Student: How does a binder grip a helical surface where leucines and valines lie among glutamates and arginines? That is the problem posed by this bacterial nucleotidyltransferase substrate binding protein of the HI0074 family.

The target sequence: MTMNVSNQKLQDVWRECQRHVHHLRHALQSLEPELPLSGGRLAELDDEAVQDLDQFVLRFGKLQDAIGGRLLPAVLGYLQEPYEDRPMLDKLNRLEKLGYLPDVERWQELRAIRNRFAHDYPDDHEKNAALLNVAVESVTELVELLKRIEQKLDLPPLEEA

The starting minibinder: MLNLEEIKEIAKKALGFKSETEVEEFMDDFEDFMKDNGLEGDDDDDLYSEEDVFYFIRIYRPYRARIQEALQ

Tutor: It has to cover nonpolar side chains while leaving charged ones a partner or access to water. Every structure and effect on binding here is a computed judgment of a modelled interface, not a measurement. The binder has 72 residues, and all higher numbers belong to the target.

Student: Can I order E25M with P62R without worrying about losing binding?

Tutor: Yes, binding is predicted to improve. In binder helix 2, M25 gives up glutamate's salt bridge to target K127, stays against R116 and reaches Y121. In helix 3, proline only rests against E109, whereas R62 pairs with both E105 and E109. Either substitution could be responsible. This mutant becomes the parent, the design on which new mutants are built and against which they are judged.

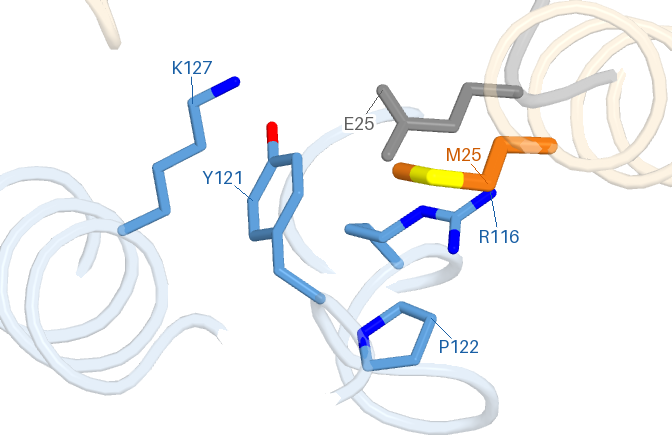
E25M near target R116, Y121 and K127, with the old side chain gray, the new one orange and target residues blue. Each close-up shows one of several predicted models, with close polar atoms joined by dashes; the text follows the consensus of the predictions, so the two can differ.

Student: Is D28Y with Y55K an upgrade or a downgrade?

Tutor: A predicted downgrade, so the parent stays. Position 28 in helix 2 meets target H119 either way. In helix 3, Y55 lies against L89 and E105, which lysine only grazes, and neighboring contacts loosen. Lost packing may contribute, but the substitutions cannot be separated.

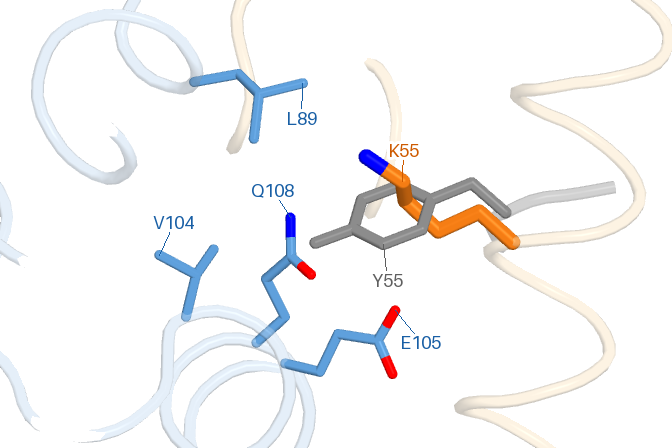
Y55K with target L89, E105 and Q108.

Student: Does I67G make the binder stick better?

Tutor: No, modelled binding is far worse. I67 in helix 3 nestles against target L131 and V134, while glycine scarcely reaches V134. Binder Y63 also loses R116 and Y121. Removing the side chain probably leaves a hydrophobic gap and may destabilize the helix.

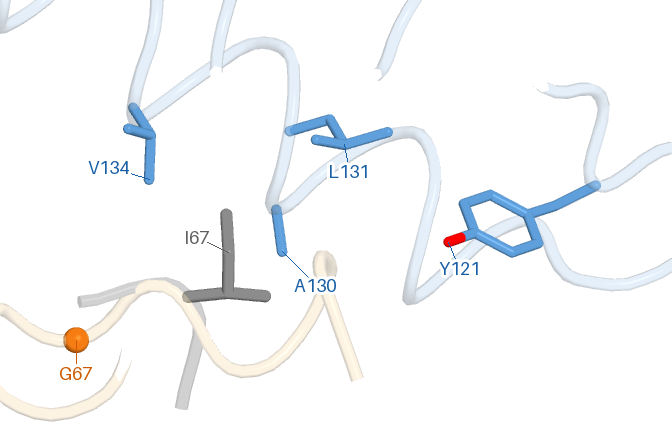
I67G with target A130, L131 and V134.

Student: Can I order I59K without risking binding?

Tutor: No, binding is expected to drop sharply. I59 in helix 3 sits against target E105, Q108 and E109. Lysine gains a salt bridge to E105 but leaves E109, and binder Y55 and R58 lose their hold on E105. The new charge seems to compete for a partner already in use.

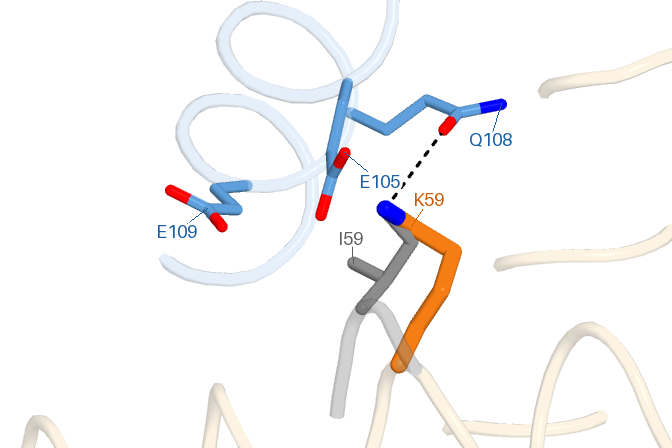
I59K with target E105, Q108 and E109.

Student: Is D32Q a step up or down?

Tutor: Neither; the prediction is a sideways move. This helix 2 position keeps touching target N115 but loses its hydrogen bond to H119, which appears dispensable.

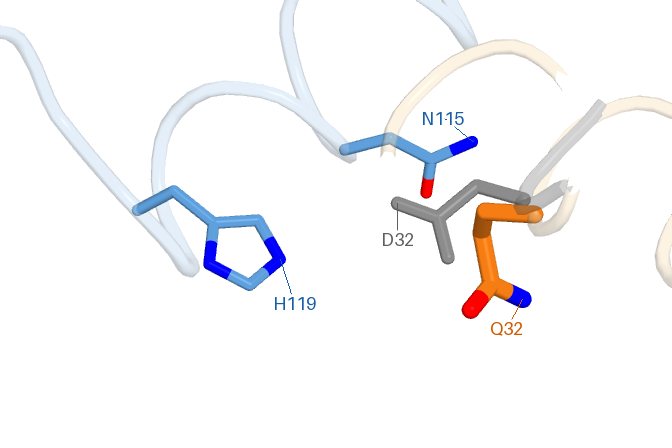
D32Q with target N115 and H119.

Student: Does R66K tighten binding?

Tutor: No, predicted binding stays roughly where it is. Arginine in helix 3 leans on target V134 and lysine only brushes it, suggesting that this contact contributes little.

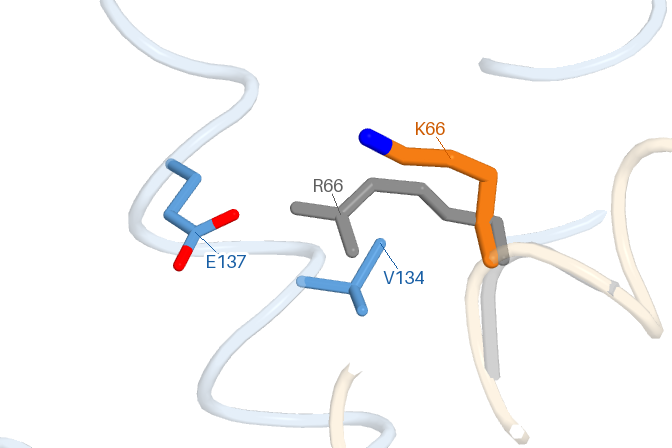
R66K with target V134 and E137.

Student: Is L39F safe to order?

Tutor: No, computed binding falls. In a binder loop, L39 just skims target L89. Phenylalanine makes fuller contact, but binder N37 loses both its packing and its backbone hydrogen bond with L89. The ring may be displacing a more useful interaction.

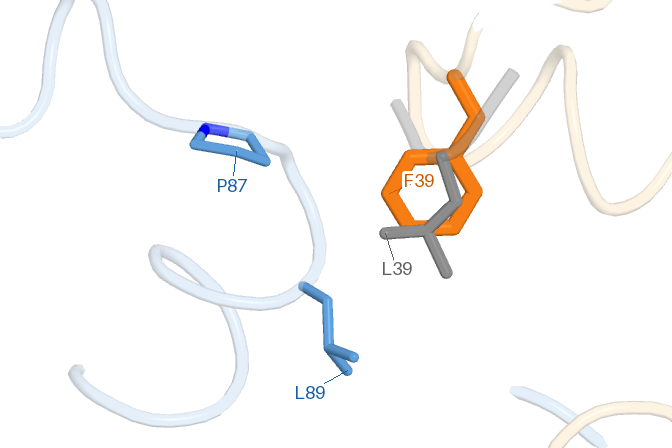
L39F with target P87 and L89.

Student: Would R66Q be an upgrade or a downgrade?

Tutor: Neither, by prediction. Glutamine exchanges the contact with target V134 for hydrogen bonds to R106 and E109. Such bonds may do little more than replace those made with water.

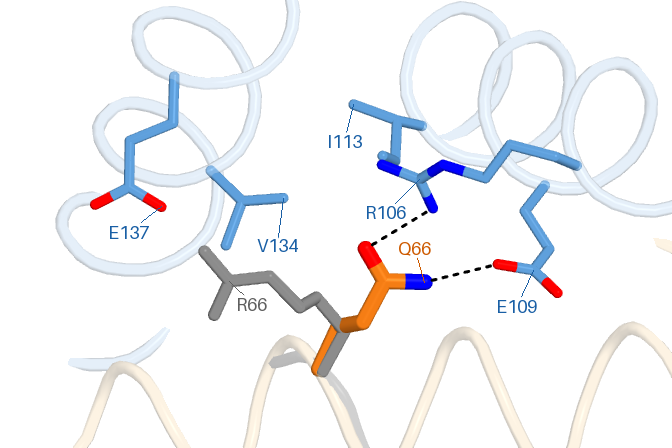
R66Q with target R106, E109 and V134.

Student: Do I67F and A70V together improve the grip?

Tutor: No, they weaken it in the model. F67 keeps target L131 but shifts from V134 toward Y121, K127 and A130. A helical turn along, V70 retains A130 and adds V134. Meanwhile binder R66 loses V134 and L71 loses E126, so the added bulk may disturb how helix 3 sits.

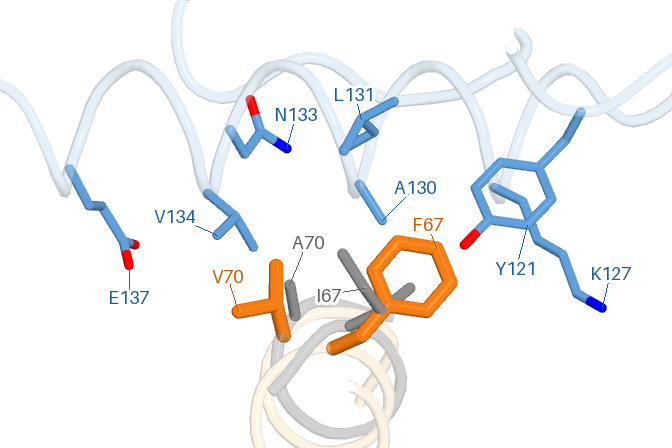
I67F and A70V with target Y121, K127, A130, L131 and V134.

Student: Can I order Y63F without losing binding?

Tutor: Yes, binding is predicted to improve, and this mutant becomes the parent. The helix 3 ring remains against target A112, I113 and R116, loses its hydrogen bond to Y121 and gains contact with L131. Only a hydroxyl is removed, so this largely nonpolar spot apparently prefers a plain ring.

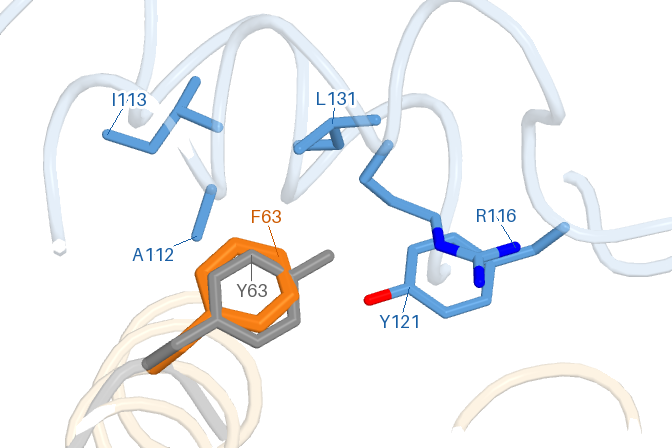
Y63F with target A112, I113, R116, Y121 and L131.

Student: On that parent, is I67F alone a gain or a loss?

Tutor: A predicted loss. Isoleucine now touches target A130, L131 and V134. Phenylalanine again abandons V134 for Y121 and K127, and binder L71 again loses E126. With the substitution isolated, the ring looks too large for this position.

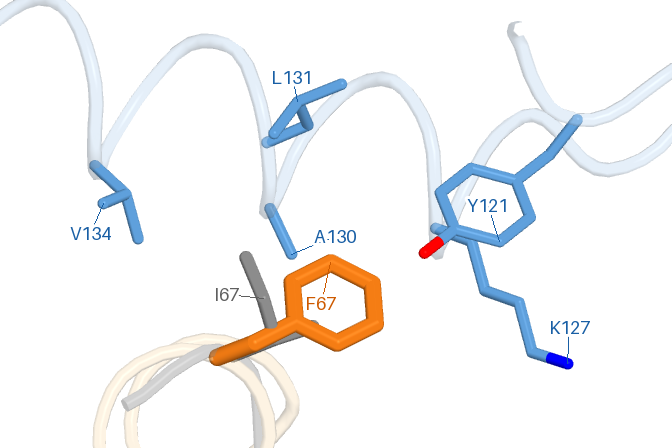
I67F with target Y121, K127, A130, L131 and V134.

Student: Does Y55Q make it stick better?

Tutor: No, expected binding is about the same. Tyrosine's contacts with target L89 and E105 give way to a hydrogen bond with Q108. That may compensate for the ring, and the earlier lysine makes no such bond.

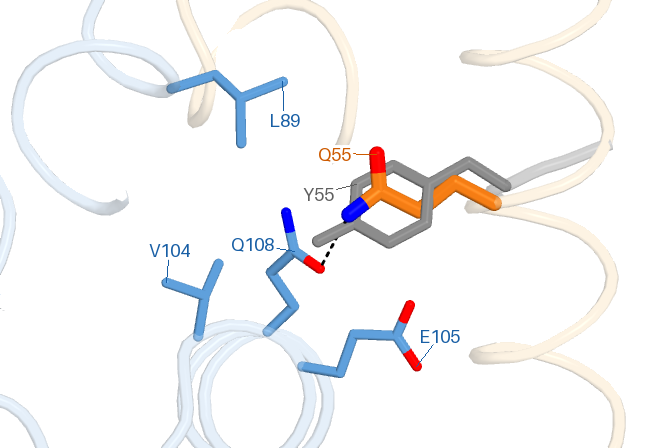
Y55Q with target L89, E105 and Q108.

Student: Could I order D32E with R66L and keep binding?

Tutor: Yes, it is predicted to hold steady. E32 stays beside target N115 without the bond to H119. L66 touches E109, giving up V134 and the salt bridge that arginine makes to E137 in this parent. Both positions seem tolerant.

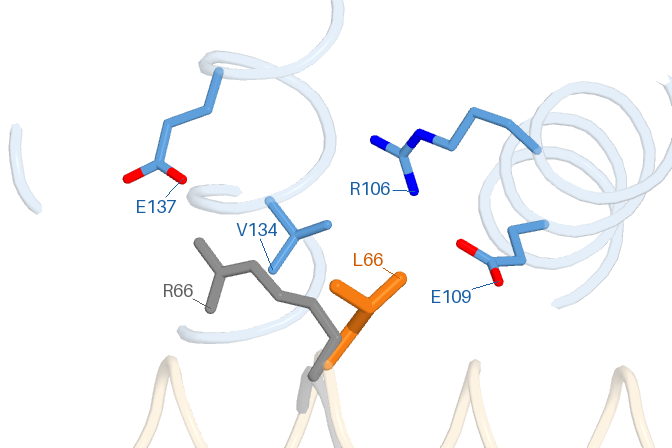
R66L with target E109, V134 and E137.

Student: Is A70Q an upgrade or a downgrade?

Tutor: Neither, as modelled. Alanine contacts target A130, while glutamine also reaches V134 and hydrogen bonds to N133 and E137. The cost of immobilizing a flexible polar side chain may cancel the gain.

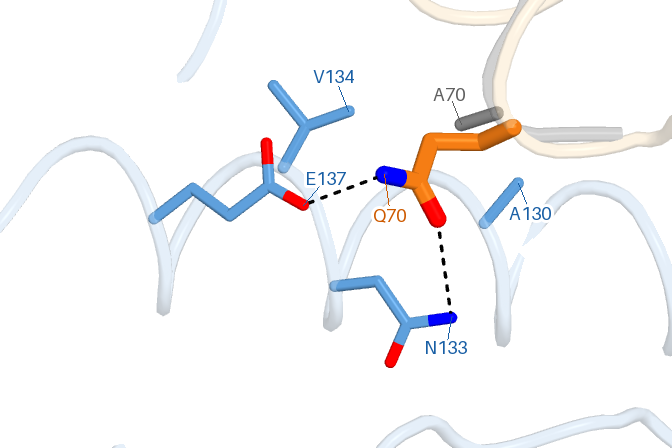
A70Q with target A130, N133, V134 and E137.

Student: Does D28Q strengthen binding?

Tutor: No, the prediction hardly moves. Glutamine preserves the contact with target H119 and adds a hydrogen bond to R116, with no evident benefit.

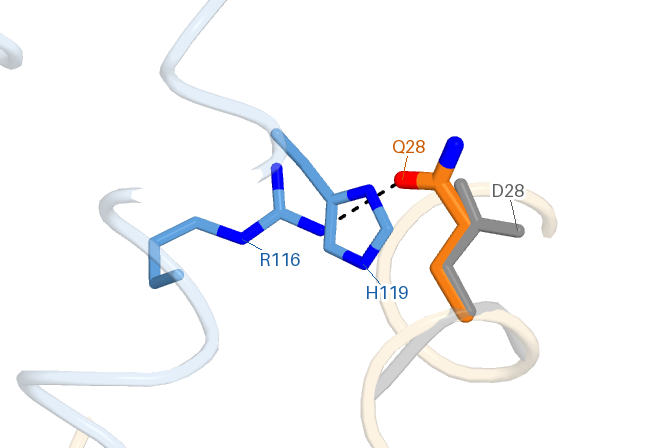
D28Q with target R116 and H119.

Student: Can I safely order D29G with I67V?

Tutor: Yes, binding is expected to hold. Glycine in helix 2 forfeits the salt bridge to target R116, and valine only grazes A130, L131 and V134. New contacts from binder E24 and D28 to Y121, and from Y55 to Q108, may offset those losses.

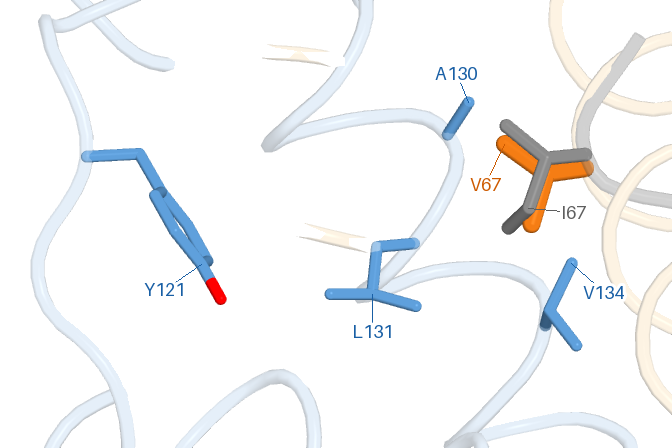
I67V with target Y121, A130, L131 and V134.

Student: And is D28S with I67V a step up or down?

Tutor: A sideways step in the model. Serine retains only faint contact with target H119 and R116, and valine meets Y121 instead of isoleucine's usual partners. The contacts don't explain why this costs so little.

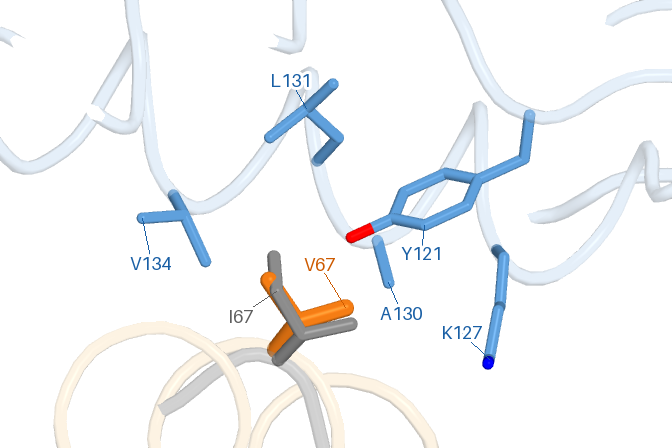
I67V with target Y121, K127, A130, L131 and V134.

Student: Does M25D make the binder stick better?

Tutor: No, predicted binding stays roughly level. Aspartate loses methionine's contact with target Y121 but remains against R116 and forms a salt bridge with it. Charge pairing apparently can stand in for nonpolar contact here.

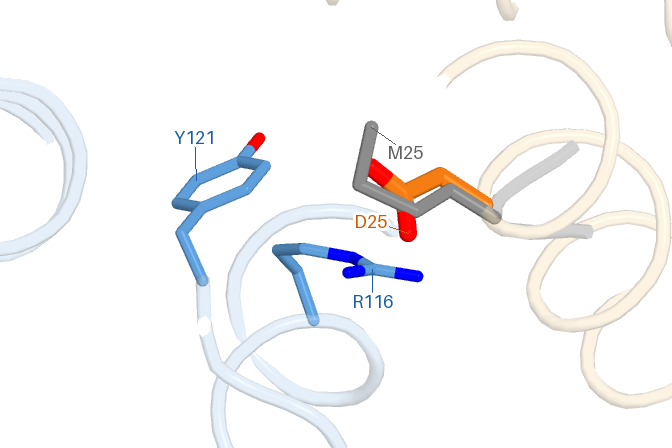
M25D with target R116 and Y121.

Student: Which design comes out best overall?

Tutor: The one carrying E25M, P62R and Y63F. Its predicted binding is far better than the starting design's, and its interface is modelled with confidence.

Its sequence: MLNLEEIKEIAKKALGFKSETEVEMFMDDFEDFMKDNGLEGDDDDDLYSEEDVFYFIRIYRRFRARIQEALQ

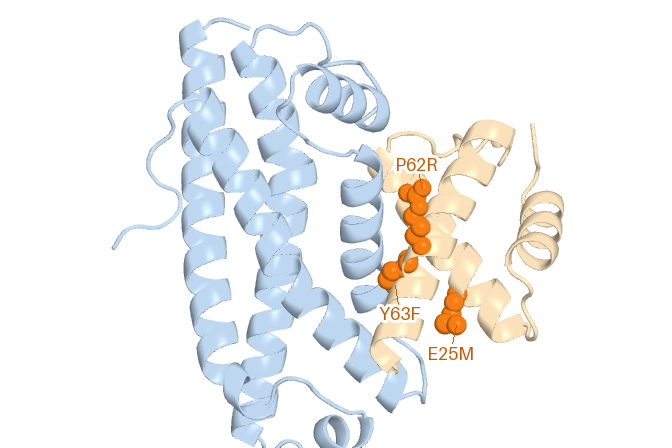
The whole final complex, with the target pale blue, the binder pale orange and the side chains that differ from the start as orange spheres.

Student: So what does this target want from a binder?

Tutor: The predictions favor well-fitted nonpolar side chains along binder helix 3: isoleucine at 59, phenylalanine at 63 against target A112, I113 and L131, and a medium aliphatic residue at 67 against L131 and V134. Valine is tolerated at 67, though seen only in double mutants. Beside them, R58 and R62 complement the acidic patch of E105 and E109, although P62R is never tested alone.

On helix 2, the favored design has D36 pairing with target R111 and N37 bonding to the backbone of M88 and L89. Neither is varied, so their importance is inferred. Binder positions 25, 28, 32, 55, 66 and 70 accept some alternatives, but new polar bonds there bring no predicted gain. The predictions argue against glycine or phenylalanine at 67, lysine at 59, phenylalanine at 39, and the combination of D28Y with Y55K.